# Fitting a helical minibinder to porphobilinogen deaminase

The target is porphobilinogen deaminase from *Chlorobium phaeobacteroides*, modelled with this sequence: MKKQLIIGTRSSPLALWQAEFTKAELSRHYPELDITLKLVKTTGDVLLDSPLSKIGDMGLFTKDIEKHLIAKEIDLAVHSLKDVPTSTPEGLIITSFTEREDTRDVIISRSGETLLNLPQNARIATSSLRRMSQLLSMRPDFEICDIRGNLNTRFKKFDEGEFDAMMLAYAGVFRLKFSDRISEILPHDVMLPAVGQGALGIETRVDDEQTREIVRILNHSNTEYCCRAERALLRHLQGGCQIPIGAYASFKNGTLKLLAFVGSVNGKIGLRNEITKTGLVSPEQAEEAGIELAKELLKQGADEILSEIRKTR

The starting design is a 63-residue minibinder: SLEEAIEKLPKTEEMFLNRIEQIISENGGKLTGYVKQLIGNQLRFYKYYKEKTLKKIEELLKQ

The site has a nonpolar patch formed by the target's Leu116, Met138 and Val190, bordered by the backbone of Ser137 and the acidic Glu184 and Asp189. Both binder helices reach this patch, and the second also lies against the stretch from Lys268 to Arg272. Throughout, residues numbered above 100 belong to the target and the rest to the binder.

All structures and binding effects described here are computed, not measured. Each round edits the current lead, the best design so far.

## The acidic border and the strand around Leu271

Round 1 applies R44D and Y49H to the starting design. Arg44 hydrogen-bonds to the backbone of Asp189, while Tyr49 rests on Leu116 and Met138 and hydrogen-bonds to Glu184. Predicted binding is far weaker, and neither edit is kept. The variant cannot be placed reliably on the target, so its contacts are unknown. Aspartate may repel Asp189, and histidine may cover the nonpolar patch poorly.

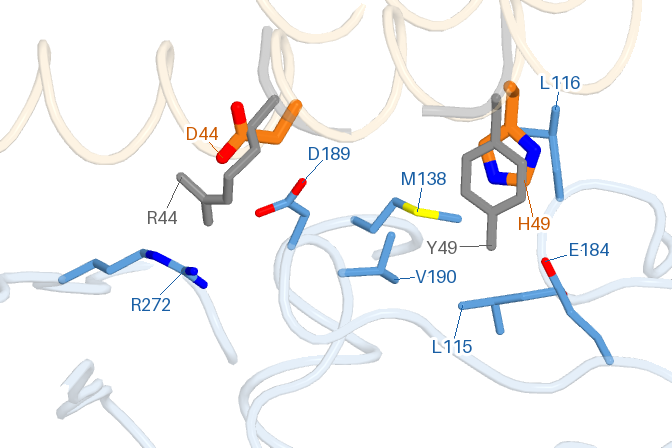
R44D and Y49H, laid onto the starting pose, with old side chains in gray, new ones in orange, and target residues including Leu116, Glu184 and Asp189 in blue. Each close-up shows one of several predicted models, with close polar atoms joined by dashes; the text counts only contacts that most of the models share.

Round 2 makes the edit G33F in the second helix, where Gly33 has no lasting contact with the target. Predicted affinity rises sharply, and this variant becomes the current lead. Phe33 lies against Leu271 and Gln300. The ring probably buries surface that glycine leaves open, and replacing a flexible glycine may also steady the helix.

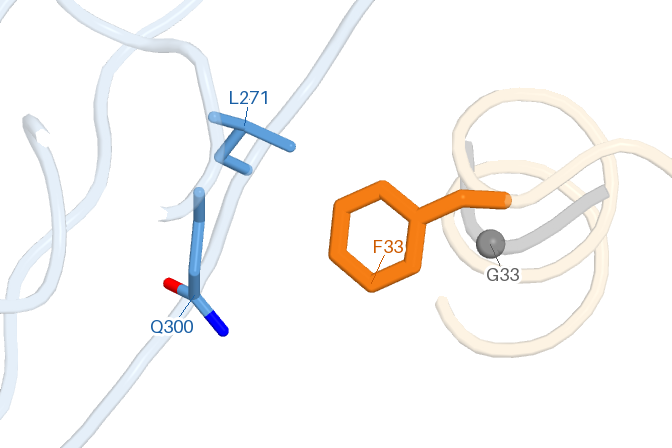
G33F beside the target's Leu271 and Gln300.

Round 3 tries L38Y, replacing a leucine that sits against Lys268 and Ile269. The edit is predicted to weaken binding, so Leu38 stays. Tyrosine retains Lys268 but loses Ile269, and Arg19 shifts its backbone hydrogen bond from Ser137 to Met138. The larger ring may fit poorly here and nudge the binder out of position.

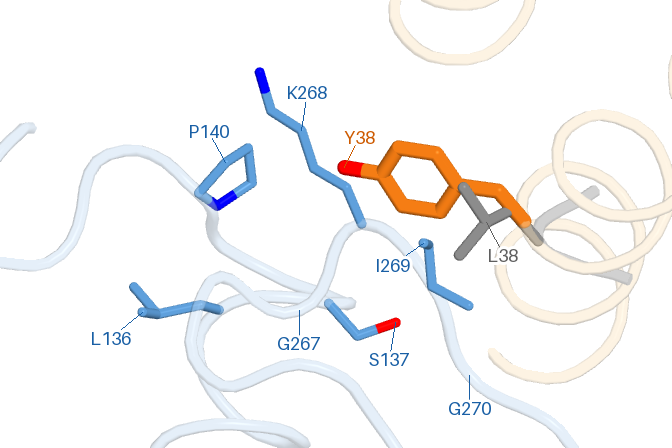
L38Y with the target's Ser137, Lys268 and Ile269.

Round 4 combines R19I and F33L. Arg19, in the first helix, bonds to the Ser137 backbone and leans on Pro140; Phe33 covers Leu271 and Gln300. The variant is predicted to bind much more weakly and is set aside. Ile19 only grazes Met138, and Leu33 makes no consistent contact. An isoleucine side chain cannot donate a hydrogen bond, and leucine may lack the ring's reach, so either edit could contribute.

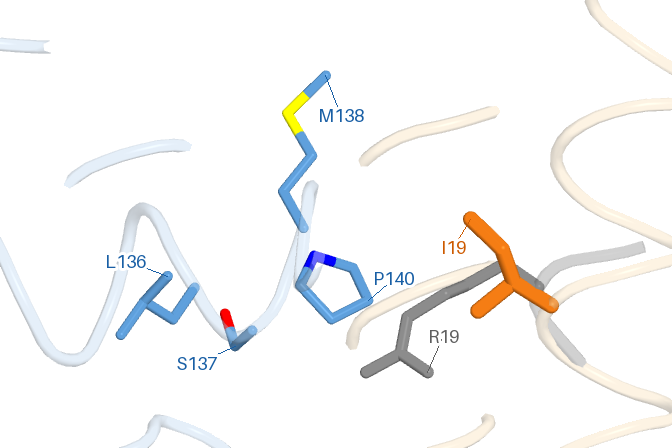
R19I near the target's Ser137, Met138 and Pro140.

In round 5 the edit is R44A. Arg44 bonds to the Asp189 backbone and touches both Asp189 and the similarly charged Arg272. Predicted affinity falls, and the current lead is unchanged. Alanine still touches Asp189 but gives up the hydrogen bond and Arg272, while Phe16 loses Leu116 and Met138. Arginine's contacts seem to outweigh any repulsion from its positive neighbor.

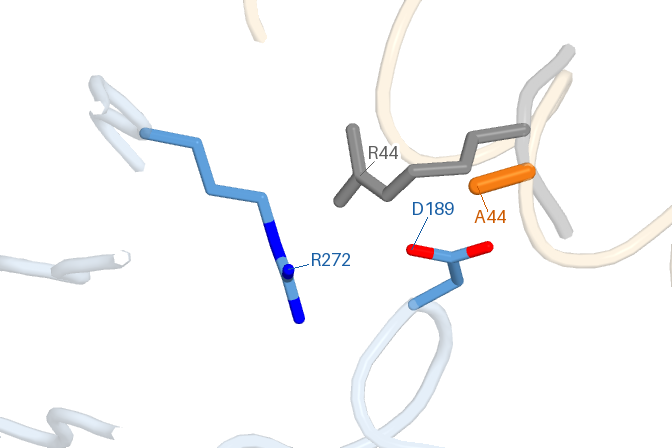
R44A with the target's Asp189 and Arg272.

Round 6 pairs Q37Y with Y49M. Gln37 rests on Leu271, and Tyr49 links the nonpolar patch to Glu184. Together the edits are predicted to weaken binding greatly, and both are dropped. Tyr37 spreads from Ile269 to Arg272, but Met49 keeps only Leu116, and Thr12 and Phe16 come away from the patch. The added contact along the strand apparently cannot offset these losses, although neither edit is tested alone.

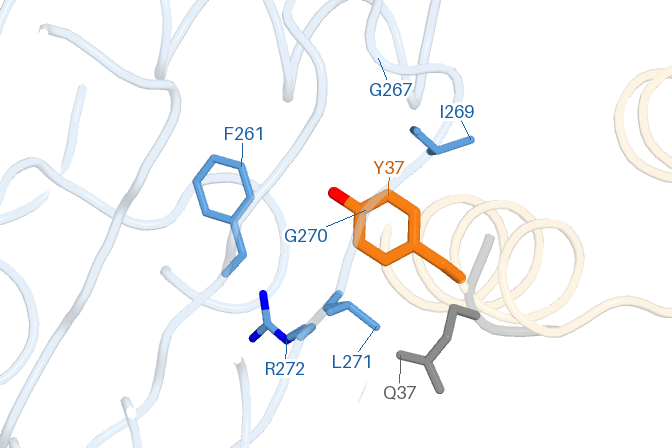
Q37Y beside the target's Ile269, Gly270, Leu271 and Arg272.

## The Met138 patch and its surroundings

Round 7 introduces M15F and Y34N. Met15, in the first helix, touches Leu116 and Arg139. Tyr34 lies on Ile269 and Leu271 and hydrogen-bonds to Glu304 and the Gly301 backbone. Predicted binding is stronger, and both edits enter the current lead. Phe15 adds Met138 to methionine's contacts, Arg19 gains a bond to the Met138 backbone, and Asn34 retains only Ile269. Fuller coverage of the patch is a plausible cause, though the two edits' effects cannot be separated.

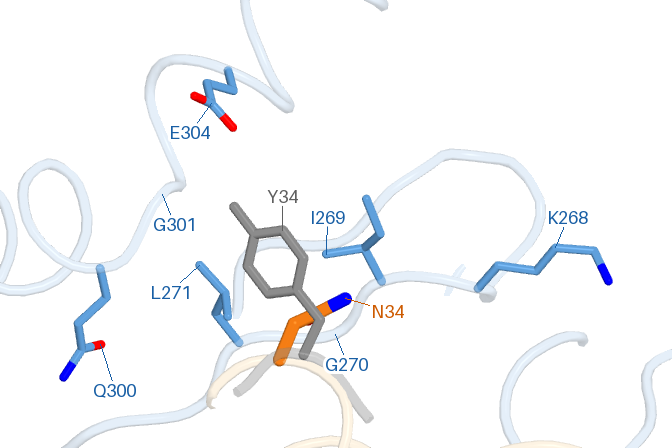
Y34N with the target's Ile269, Leu271, Gly301 and Glu304.

Round 8 tests F45Y on a ring that sits against Met138 and Val190. Predicted affinity is essentially unchanged, so Phe45 remains. Tyrosine preserves both contacts and adds a hydrogen bond to Ser137. That bond may only repay the cost of taking the hydroxyl out of water.

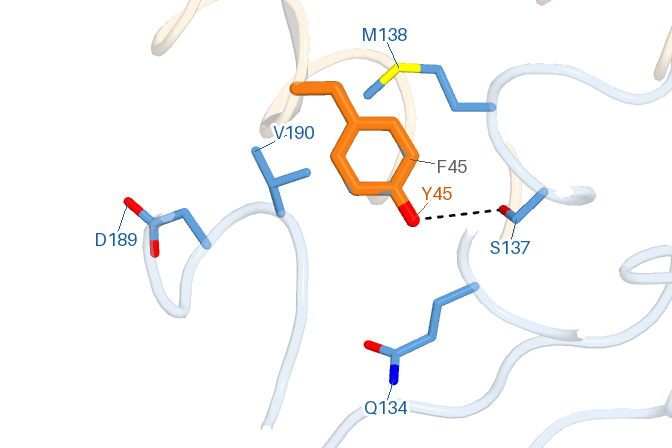
F45Y among the target's Ser137, Met138 and Val190.

Round 9 changes the first helix with K8G and R19L. Lys8 just brushes Asn117, whereas Arg19 touches Pro140 and bonds to the backbones of Ser137 and Met138. The variant is predicted to bind more weakly and goes no further. Gly8 has no stable contact, and Leu19 meets Met138 and Pro140 without the hydrogen bonds. As in round 4, a nonpolar side chain may be a poor substitute for arginine, but glycine could also loosen the helix.

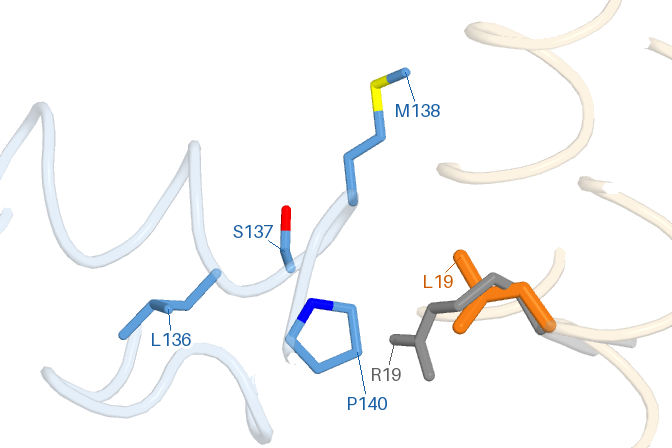
R19L next to the target's Ser137, Met138 and Pro140.

Round 10 brings together T12A and L38K. Thr12 rests on Leu116, and Leu38 on Lys268 and Ile269. Predicted binding is weaker, leaving the current lead in place. Ala12 scarcely reaches Leu116, and Lys38 loses Ile269, as tyrosine does in round 3. Reduced packing at either position could be responsible, as could a new positive charge beside Lys268.

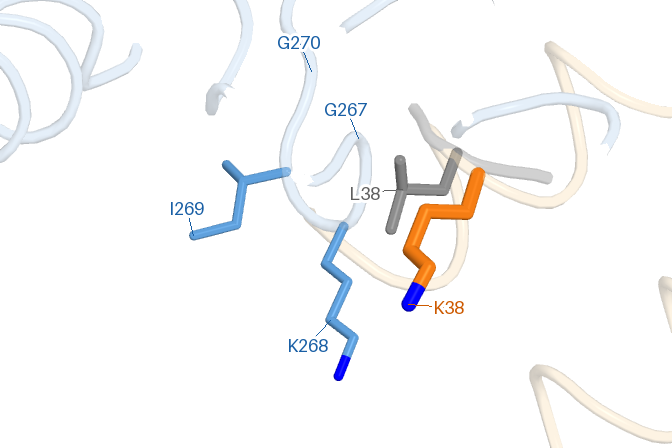
L38K alongside the target's Lys268 and Ile269.

The edits in round 11 are F16I and Q42T. Phe16 covers Leu116 and Met138, and Gln42 bonds to the Ser137 backbone. Predicted affinity falls, so neither is carried forward. Ile16 has no persistent contact, and Thr42 loses the bond and only skims Met138. Both replacements are shorter and branch close to the backbone, which may limit their reach and suit a helix less well.

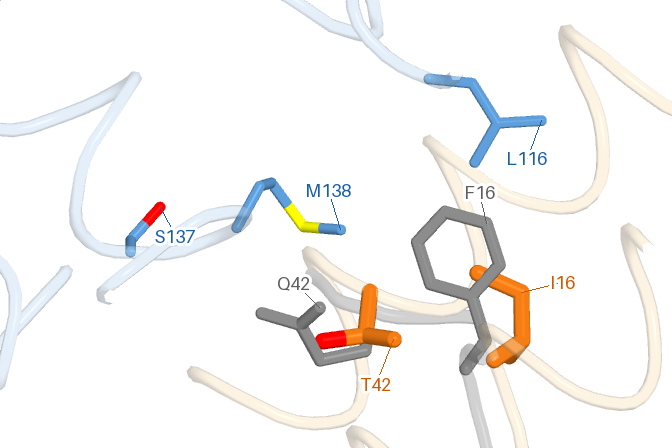
F16I and Q42T with the target's Leu116, Ser137 and Met138.

Round 12 makes F15M and N27A. Phe15 spans Leu116, Met138 and Arg139, while Asn27 has no regular partner on the target. The pair is predicted to weaken binding and is not kept. Met15 loses Met138, Phe16 loses its hold on the patch, and Ala27 stays out of contact. This suggests that the ring at position 15 supports the surrounding packing, although an indirect effect of N27A remains possible.

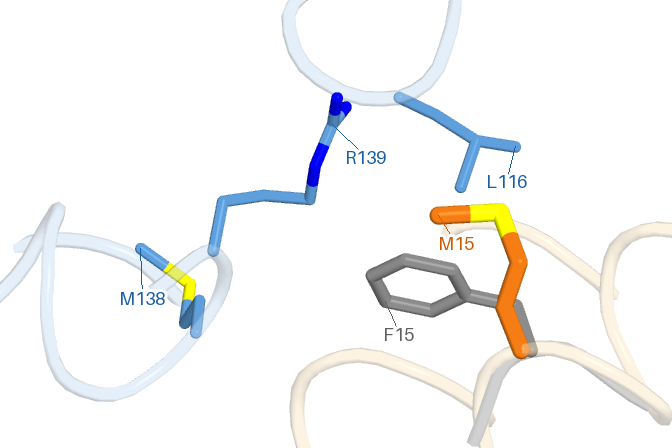
F15M against the target's Leu116, Met138 and Arg139.

## Around the backbones of Ser137 and Gly270

Round 13 edits neighbors in the second helix, with N41I and Q42N. Asn41 hydrogen-bonds to the backbone of Gly270, and Gln42 to that of Ser137. The variant is predicted to bind more tightly and becomes the current lead. Ile41 nestles against Gly270, the shorter Asn42 keeps the Ser137 bond, and Tyr48 gains a bond to Glu184. Meanwhile, Asn34 and Leu38 leave Ile269, and Arg44 loses its bond to Asp189. The helix may settle into a better fit, but this mixed exchange of contacts does not clearly explain the result.

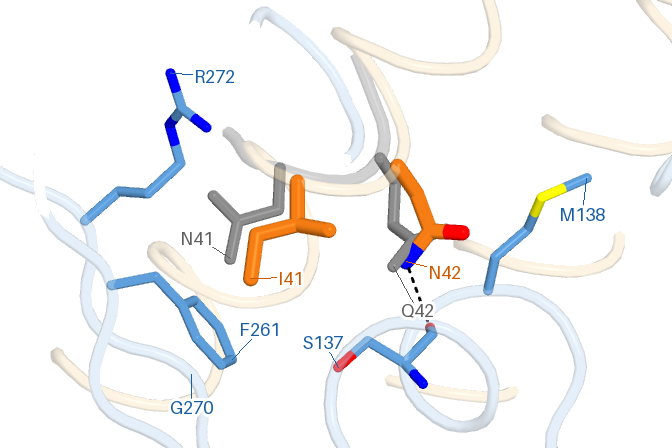
N41I and Q42N with the target's Ser137, Met138 and Gly270.

Round 14 combines F15M with N42Q. Phe15 again lies across Leu116, Met138 and Arg139, and Asn42 bonds to the Ser137 backbone. Predicted binding is weaker, and the current lead stands. Gln42 bonds to the backbones of both Ser137 and Met138, but Met15 keeps only Leu116, Phe16 leaves the patch, and Arg19 loses its Ser137 bond. The resemblance to round 12 points toward position 15, without excluding a role for N42Q.

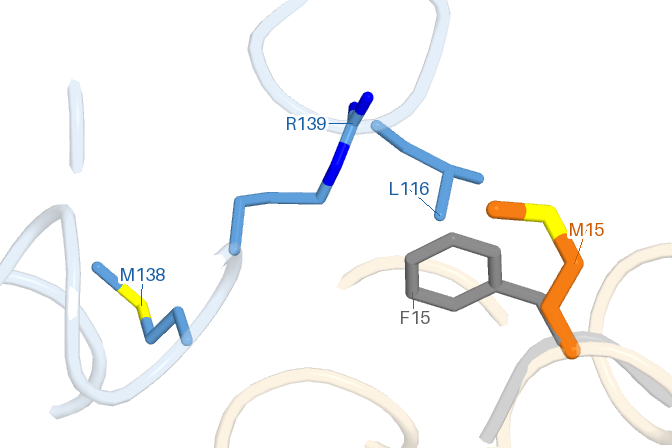
F15M with the target's Leu116, Met138 and Arg139.

## The whole interface

The best design overall is the one from round 13, carrying M15F, G33F, Y34N, N41I and Q42N. It is predicted to bind far more tightly than the start, through a confidently modelled interface.

Its sequence is: SLEEAIEKLPKTEEFFLNRIEQIISENGGKLTFNVKQLIGINLRFYKYYKEKTLKKIEELLKQ

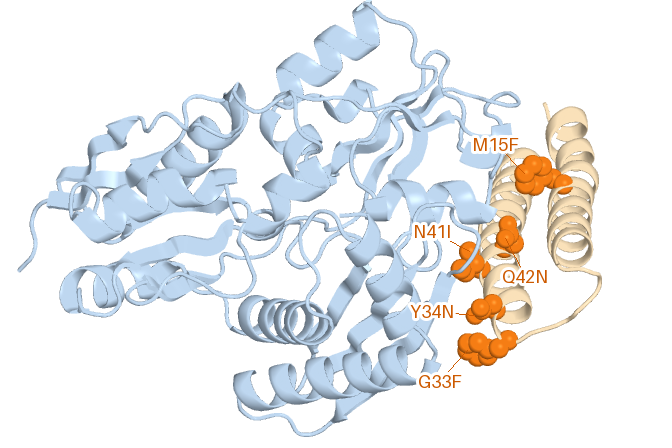
The final complex, with the target in pale blue, the binder in pale orange, and side chains that differ from the start as orange spheres.

The predictions favor aromatic coverage of the target's Leu116, Met138 and Val190, supplied by the binder's Phe15, Phe16, Phe45, Tyr48 and Tyr49. They also favor phenylalanine at position 33, near Gln300, the only gain traced to a single edit.

Around this core, they favor hydrogen-bond donors that reach the target's backbone near Ser137: arginine at position 19 and an amide at 42, with Asn42 doing well alongside a nonpolar Ile41. The target's Glu184 is met by Tyr48, Tyr49 and a salt bridge from Lys52. Leucine is preferred to tyrosine at position 38 and arginine to alanine at 44, while a hydroxyl at 45 brings no clear benefit.

On the less direct evidence of paired edits, the predictions favor avoiding smaller replacements for the rings at 15, 16, 33 and 49, nonpolar residues at 19, and threonine at 42. They also lean against lysine at 38, beside the target's Lys268, and aspartate at 44, beside its Asp189.